# An antibody Fv against a CheY-like chemotaxis protein

The target was a bacterial CheY-like chemotaxis protein. Its binding site spanned β-strands, helical surface and loops, with hydrophobic side chains bordered by charged ones.

Target sequence: MKPIKILLVEDNEGDIVLTCDALEDCRIVNEVTVIRDGESAINFFKNLKDKDSRPDLVLLDINLPKKNGIEVLIFLKNNETYKQMPVIMLTTSSSEKDITLSYKNYANCYITKPIEVAEFMEAITKIEEFWFNIVTIPQR

Starting Fv: VH: DVKLQESGGGLVQPGGSLKLSCAASGFTFSSYRMSWVRQTPEKRLEWVAYISIDGSNKYYPDTVKGRFTISRDNAKNTLYLQMNSLKEDTAMYYCARIDTWNYQGMHMDVWGAGTTVTVSS VL: DIQMTQSPSSLSASLGGKVTITCKASQDIPDFLAWYQHKPGKGPRLLIHYASRLQPGIPSRFSGSGSGRDYSFSISNLEPEDIATYYCLQYFSTWTFGGGTKLEIK

Predicted structure:
């Protein structure tokens, strides 16, 4: 059984730990790659060697150093190879500007991070259940 | 046991050609990306070729591009390196497996013992 | 292309001691760094990947750390079998090895 490939683009170490812990506890076997800034995230995609190395899903924070998450989203959704890949914004920002701009740039989903640890981990579990148990994702 | 065994090294004249083989055992060869890496007489390690699982993507550094061709036969569990127009290519050549099950897994995880290629007149 | 500068090029240390080897990348390689041990007559042996993740079966006296462009590899409680040449590898953009560090035990 092939692990689901998840790219987590996040610079907050606490949130990285919580997200990785929640995904490790999920029923579906998954692999998580962590990138901590937007410039490195864009370069990660530019450096991919084949379609089997592409993520199945991207969890993307907006507040990133060097290039922010909206810039990463725009890069992905303007790229013919990657625009069909699910990109889920997972961010502390609840501003209407960020929500609107994300959907205008074809984010598949926007989730404001819960403050409470238990709710945060539950949100990650629900993302996994929905996107990998219910939703049909395009082939890589 | 996961094993890689290179063969086909030897002495060759400048401008000559040589084909290396790498026999794989102990794992599902057709599920793994493969590479060739060489160690120069100066003890430097240099990546020289990459091939994707189905052979559809191949990459080379500029130093060997156009002269070397990587290929694989998944039915025979064998990796190849065709080397043409040999010049400053004297080295120990290693076959190396690229890990597919680690999410940071584009590194070489298993290597053969190597085969020596010497280019001299 | 990403350049890797590995230091020192050679190193001599006592049994039971500790050594540290460094690699510096010419640009950020977000933890896409591996460390190898290479002994004559054998292929390189993977010790550490993703900067700090120890391979199964590798003793915990080997460790890796660092981030961004600056990475370190350490061996504590040096043993005679640790005599080898050590290489870092960046695998973020193609594959570039450091120049190597020859370790001798005095």
């Amino acid at each position: 059984m092939k692990p689901i490939k998840i790219l987590l683009v996040e610079d907050n170490e606490g949130d990285i730990v919580l997200t990785c812990d929640a995904l490790e506890d999920c029923r579906i076997v998954n692999e998580v790659t962590v990138i901590r800034d937007g410039e490195s995230a864009i370069n990660f995609f530019k450096n991919l060697k084949d379609k089997d190395s592409r993520p199945d899903l991207v969890l993307l924070d907006i507040n990133l150093p060097k290039k922010n998450g909206i810039e990463v989203l725009i890069f992905l959704k303007n790229n013919e190879t990657y625009k069909q890949m699910p990109v889920i914004m997972l961010t502390t920002s609840s501003s209407e500007k960020d929500i609107t701009l994300s959907y205008k740039n074809y984010a598949n989903c926007y989730i404001t991070k819960p403050i409470e640890v238990a709710e945060f981990m539950e949100a990650i579990t629900k993302i996994e259940e929905f996107w990998f148990n219910i939703v049909t994702i395009p082939q890589r | 046991d996961v094993k890689l065994q290179e063969s086909g090294g030897g002495l060759v004249q400048p401008g000559g050609s040589l084909k290396l083989s790498c026999a794989a055992s102990g794992f599902t060869f057709s599920s793994y990306r493969m590479s060739w890496v060489r160690q120069t007489p100066e003890k430097r390690l240099e990546w020289v070729a990459y091939i994707s699982i189905d052979g559809s993507n191949k990459y080379y550094p500029d130093t060997v591009k156009g002269r070397f061709t990587i290929s694989r036969d998944n039915a025979k569990n064998t990796l190849y390196l065709q080397m043409n127009s040999l010049k400053e290519d004297t080295a120990m050549y290693y076959c190396a497996r690229i890990d597919t099950w680690n999410y940071q897994g584009m590194h070489m995880d298993v290597w053969g013992a190597g085969t020596t290629v010497t280019v001299s007149s | 292309d990403i350049q890797m500068t590995q230091s020192p090029s050679s190193l001599s240390a006592s049994l039971g001691g500790k050594v540290t080897i460094t690699c510096k990348a010419s640009q950020d390689i977000p933890d896409f760094l591996a460390w190898y041990q290479h002994k004559p007559g054998k292929g390189p042996r993977l010790l550490i990947h993703y900067a700090s993740r120890l391979q199964p079966g590798i003793p915990s006296r080997f460790s890796g750390s660092g981030s961004g462009r600056d990475y370190s590899f350490s061996i504590s409680n040096l043993e005679p079998e640790d005599i080898a040449t050590y290489y870092c590898l960046q695998y973020f953009s193609t594959w570039t090895f450091g120049g190597g560090t020859k370790l001798e035990i005095k």

All structures and changes in binding were computational predictions, and none was checked by measurement. Binder residues carry H: for the heavy chain or L: for the light chain, while target residues have no prefix. Numbering runs sequentially along each chain, not by an antibody scheme. Each trial mutated the incumbent, the best design so far, and was compared with it.

## The K49 loop and the I35 patch

Trial 1, H:N57W/L:P30F/L:F32S, ranked far lower than the starting design. H:N57 had rested against D50, L:P30 against I35, and L:F32 across T33, I35 and F44. The variant could not be placed reliably on the target. Two bulky rings may have crowded the interface while serine removed hydrophobic cover, but these effects could not be separated.

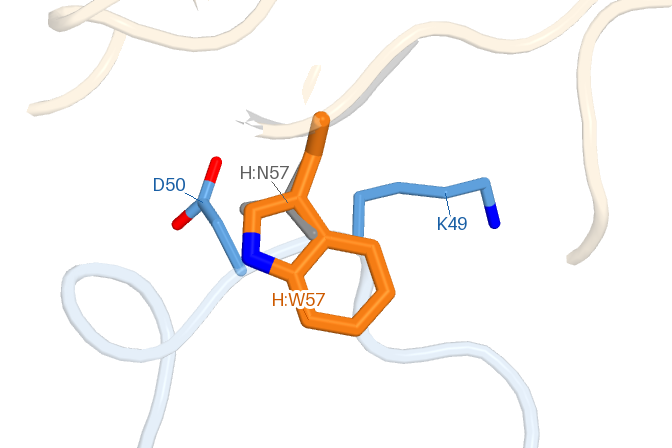
H:N57W near K49 and D50, overlaid on the earlier pose, with the old side chain gray, the new one orange and target residues blue. Here and below, any dashes link polar atoms that lie close in one sampled model; only those that persist from model to model count as bonds in the text.

With L:Y50H/L:T94D in trial 2, computed binding went up, and the variant became the incumbent. In CDR-L2, L:Y50 had hydrogen-bonded to the V34 backbone, whereas histidine made no lasting contact. In CDR-L3, L:T94 had only grazed K49, whereas aspartate formed a salt bridge with it. The new charge pair plausibly outweighed the lost hydrogen bond, although neither mutation was tested alone.

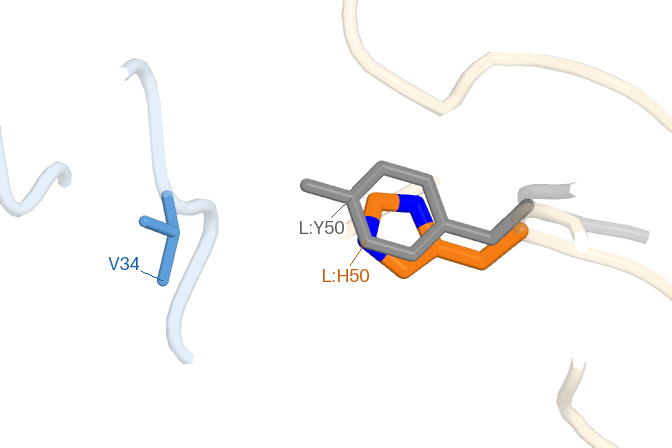
L:Y50H beside target residue V34.

Trial 3 introduced H:T100K and left predicted affinity about the same, so the incumbent stayed. This CDR-H3 threonine had brushed K5, and the lysine found no consistent partner. Elsewhere, the salt bridge between H:R33 and D50 disappeared. The contacts did not explain why that loss carried no evident cost.

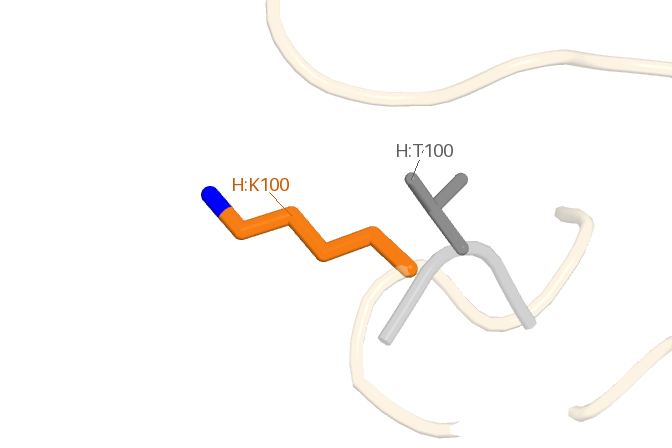
H:T100K, with no target residue near enough to draw.

## CDR-H2 and the strand beside CDR-H3

In trial 4, H:Y50P/H:Y103E/L:S93D underperformed by a wide margin in silico. H:Y50 had lain against K49 and hydrogen-bonded to D50, H:Y103 had met E31 through packing and a backbone hydrogen bond, and L:S93 had skimmed N47. No dependable binding geometry emerged. Proline can distort a strand, and glutamate could have repelled E31, so there was more than one possible cause.

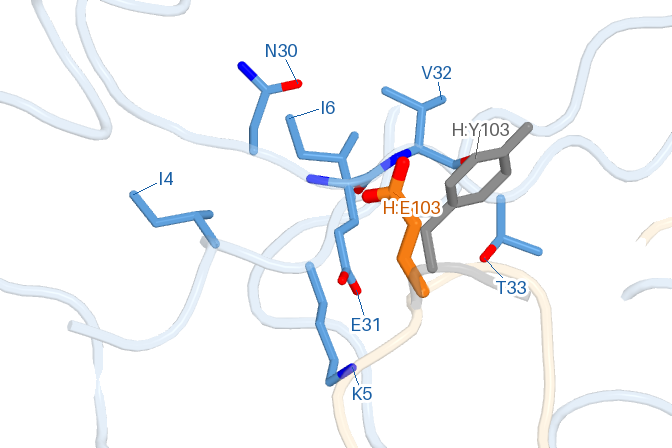
H:Y103E overlaid on the earlier pose, near target residues including K5, E31, V32 and T33.

Trial 5, H:Y59K/H:Y103F, gave a much poorer predicted binder. H:Y59 had both leaned on K49 and hydrogen-bonded to its backbone, and lysine would have put a like charge beside it. At H:103, next to E31, phenylalanine kept the ring but dropped the hydroxyl. The modelled complex was too uncertain to show which change mattered.

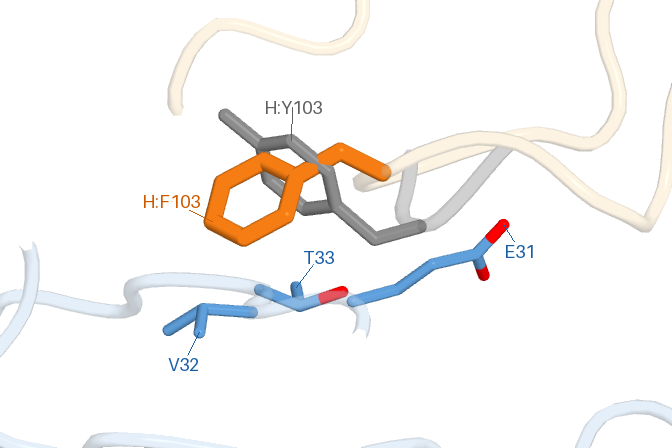
H:Y103F superimposed on the earlier pose beside E31, V32 and T33.

## The light chain along I35 and the helix

The single mutation L:P30I in trial 6 sent computed binding sharply down. Proline had sat against I35, and isoleucine kept that contact while also reaching S40, so the contacts alone did not account for the drop. Proline restricts backbone motion and may have held CDR-L1 in a shape that suited the site. Touching more of the target did not guarantee a better design.

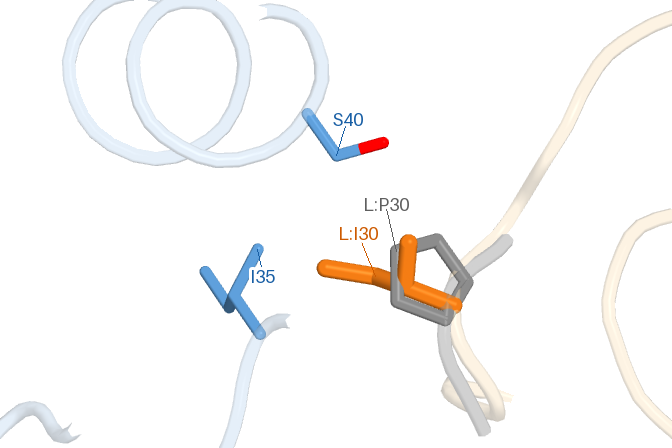
L:P30I with target residues I35 and S40.

Trial 7 tested L:F92Y, and predicted affinity was far lower. L:F92 had nestled against N43 and F44, with a backbone hydrogen bond to N47. With tyrosine, the Fv no longer had a well-defined position on the target. Since only a hydroxyl had been added, the ring probably occupied a snug space with little room, or no partner, for a polar group.

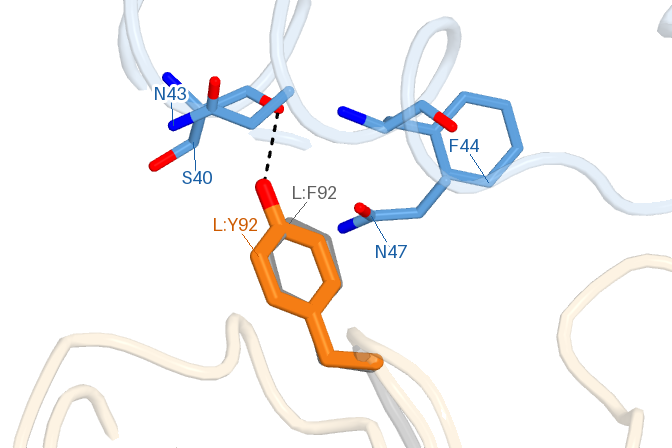
L:F92Y among S40, N43, F44 and N47.

L:P30N/L:F92L/L:S93L, in trial 8, ranked far below the incumbent. It altered the proline against I35, the ring against N43 and F44, and the serine at the edge of N47, and it yielded no trustworthy arrangement of the complex. Leucine is hydrophobic but lacks a flat aromatic face. That may have mattered at L:92, though losing the proline could also have been enough.

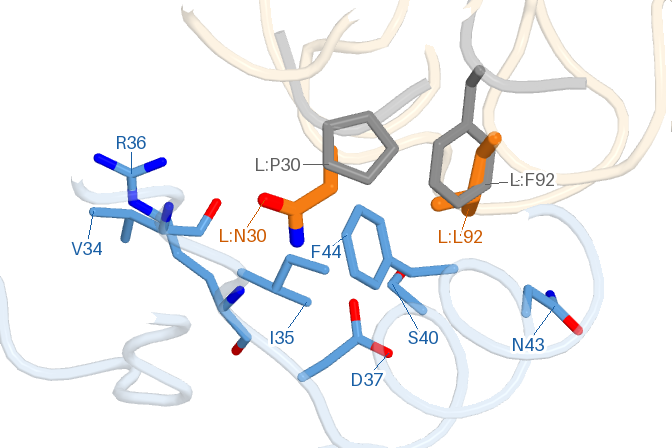
L:F92L and L:P30N near target residues including I35, S40, N43 and F44.

## Charged partners around the site

Trial 9 combined H:Y103E/L:P30G/L:D31T and strongly underperformed in silico. The original residues had contacted E31, I35 and R36 respectively, the last through a salt bridge, and their replacements could not be located with confidence. Glutamate risked repulsion from E31, glycine likely loosened CDR-L1, and neutral threonine had no charge to offer R36.

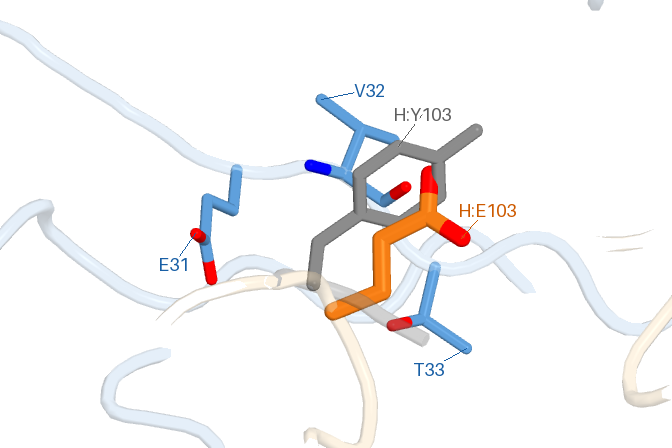
H:Y103E beside E31, V32 and T33.

For H:R33K/H:W101K/L:D94Y in trial 10, computed binding fell steeply. H:R33 had formed a salt bridge with D50, touched D52 and hydrogen-bonded to S53, while H:W101 had covered K2 and P3, and L:D94 had paired with K49. The variant sat differently on the target: H:K33 paired with D11, H:K101 had no stable contact, and L:Y94 engaged E39 and K66. These new interactions apparently did not make up for the old hold on K49 and D50.

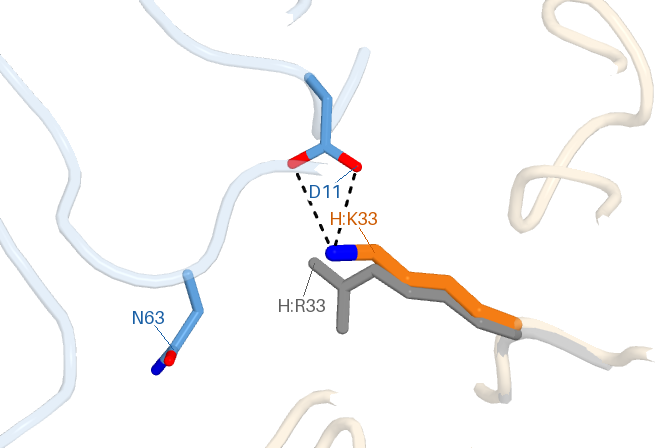
H:R33K near D11 and N63, with the old binder overlaid on the new pose.

Trial 11, H:Y50F, produced a better predicted binder and was carried forward. The ring still lay against K49, but the hydrogen bond to D50 was gone. A partly buried hydroxyl must give up its interactions with water, and here the bond to D50 may not have repaid that cost. Whatever the mechanism, this lone mutation isolated a computed preference for phenylalanine.

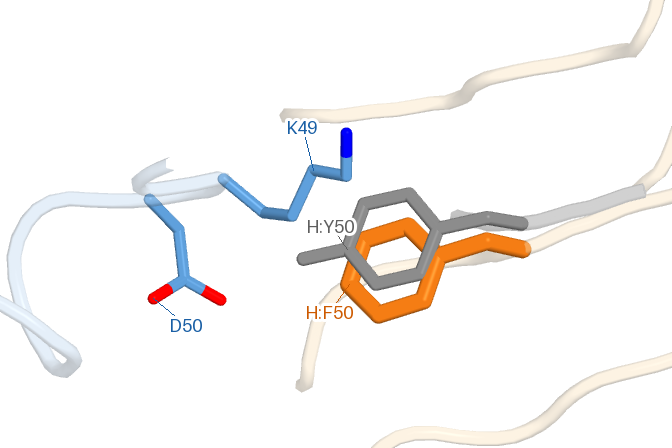
H:Y50F next to K49 and D50.

## CDR-H3 and the light-chain loops

Predicted affinity was much lower for H:Y103I/L:F92P/L:S93I in trial 12. In the current incumbent, H:Y103 lay along V32 and T33, L:F92 engaged N43, F44 and N47, and L:S93 just reached N47. The variant had no convincing placement. Both aromatic surfaces had been removed, and proline may also have bent CDR-L3 away from its backbone hydrogen bond.

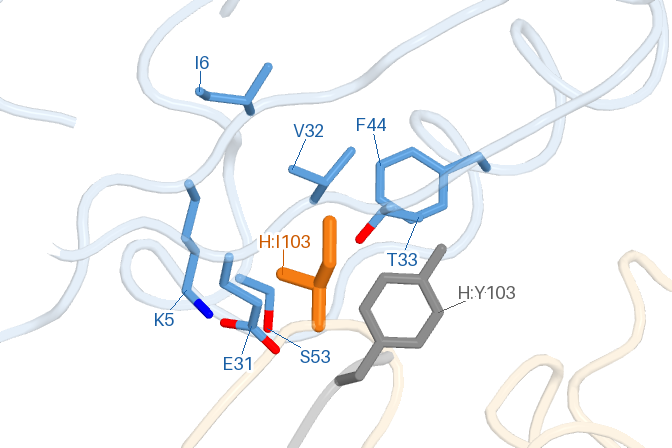
H:Y103I laid over the earlier pose, near target residues including V32, T33 and F44.

Trial 13 made H:M106V/L:D28A/L:D31R, which ranked far lower. H:M106 had flanked K49, L:D28 had paired with K66 despite lying near the like-charged D37, and L:D31 had paired with R36. New contacts could not be assigned reliably. Valine shortened the reach toward K49, alanine removed a charge, and arginine would have faced another arginine, so any relief near D37 was presumably outweighed.

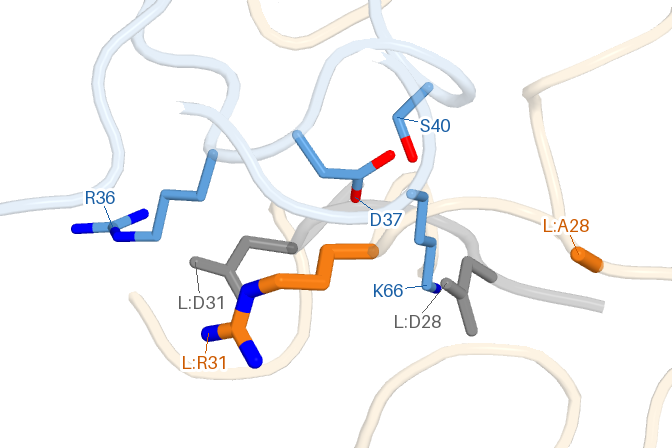
L:D28A and L:D31R with R36, D37, S40 and K66.

In trial 14, H:Y103F/L:D31H/L:F92T was a far poorer predicted binder. The mutations affected packing along V32 and T33, the salt bridge to R36, and the contact with N43 and F44, leaving the binding geometry unresolved. Given trial 7, replacing L:F92 with a small polar residue was a reasonable suspect, but the other mutations could have contributed.

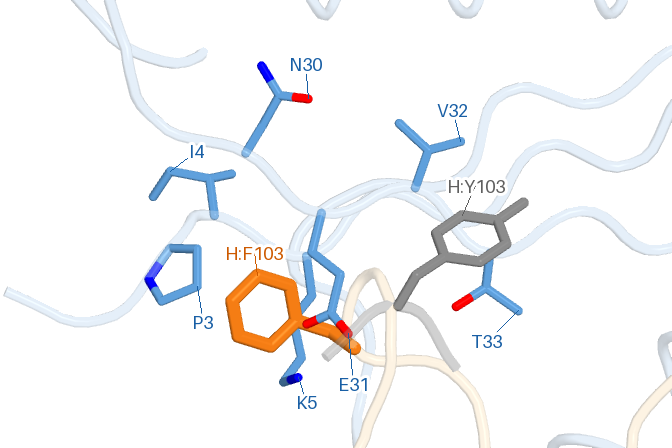
H:Y103F overlaid on the earlier pose, with nearby target residues including K5, E31, V32 and T33.

## The rim at D52, E31 and N47

Trial 15, H:I53K/H:N102H/L:S93G, outperformed the incumbent in silico and replaced it. H:I53 in CDR-H2 had scarcely reached D52, whereas the longer, positively charged lysine formed a salt bridge with it. H:H102 stayed in marginal contact with E31, as asparagine had been, and L:G93 grazed K49 as well as N47. The salt bridge was the most visible explanation, although glycine might also have eased the shape of CDR-L3, and no variant separated these effects.

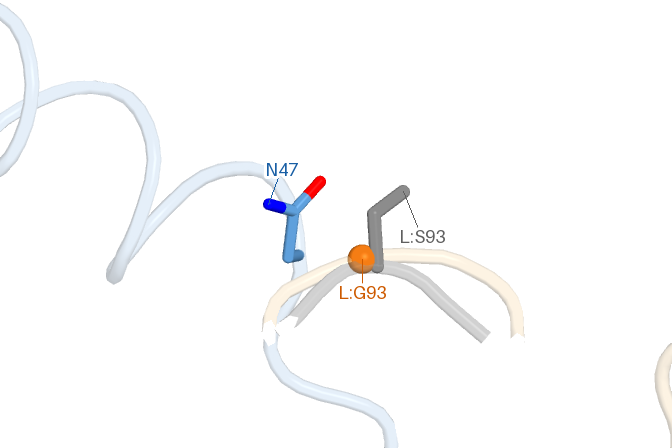
L:S93G beside target residue N47.

With H:F50Y/H:H102Y/L:G93S in trial 16, computed binding went down, and the incumbent stayed. H:Y50 regained its hydrogen bond to D50, and H:Y102 made fuller contact with E31. Meanwhile, L:S93 brushed only N47, and H:Q104 lost its packing against T33. The decline agreed with the preference seen in trial 11, but could not be assigned to H:50 alone.

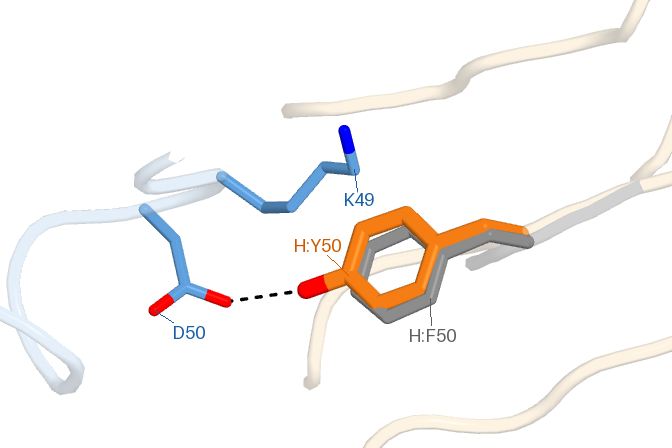
H:F50Y with K49 and D50.

## The interface as a whole

The best design came from trial 15 and ranked far higher than the start. It carried H:Y50F/H:I53K/H:N102H/L:Y50H/L:S93G/L:T94D.

Final Fv: VH: DVKLQESGGGLVQPGGSLKLSCAASGFTFSSYRMSWVRQTPEKRLEWVAFISKDGSNKYYPDTVKGRFTISRDNAKNTLYLQMNSLKEDTAMYYCARIDTWHYQGMHMDVWGAGTTVTVSS VL: DIQMTQSPSSLSASLGGKVTITCKASQDIPDFLAWYQHKPGKGPRLLIHHASRLQPGIPSRFSGSGSGRDYSFSISNLEPEDIATYYCLQYFGDWTFGGGTKLEIK

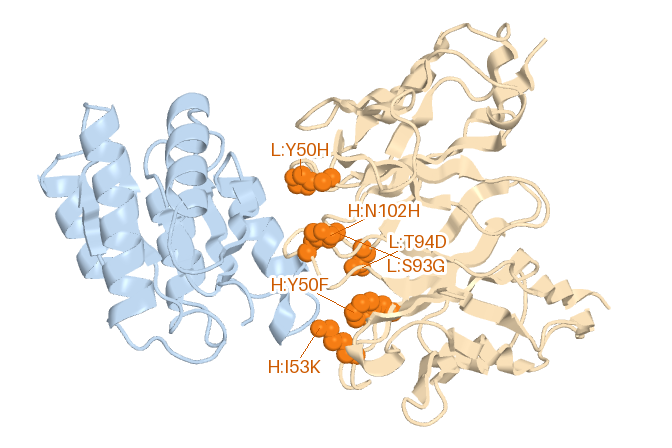
The final complex, with the target pale blue, the binder pale orange and side chains that differ from the start as orange spheres.

The predictions favored surrounding K49 with aromatic and hydrophobic side chains, namely H:F50, H:Y59, H:M106 and L:W95, with an acid at L:94 to meet its charge. The neighboring acids were matched by bases, H:R33 for D50 and H:K53 for D52. Among the retained mutations, only H:Y50F was shown to raise predicted affinity by itself.

Along the strand and helix, the favored design kept proline at L:30 against I35, phenylalanine at L:92 against N43 and F44, and phenylalanine at L:32 over T33 and F44. H:Y103 spread its ring across K5, E31, T33, F44 and P55, while H:Q104 hydrogen-bonded to the V32 backbone. Every variant that replaced H:Y103 ranked far lower, though always with other mutations present.

The predictions argued most directly against isoleucine in place of L:P30 and against adding a hydroxyl to the rings at L:92 or H:50. Less directly, they disfavored removing charge pairs or introducing like charges across the interface. Overall, they favored closely fitting rings and a proline in CDR-L1, with complementary charges at K49, D50 and D52.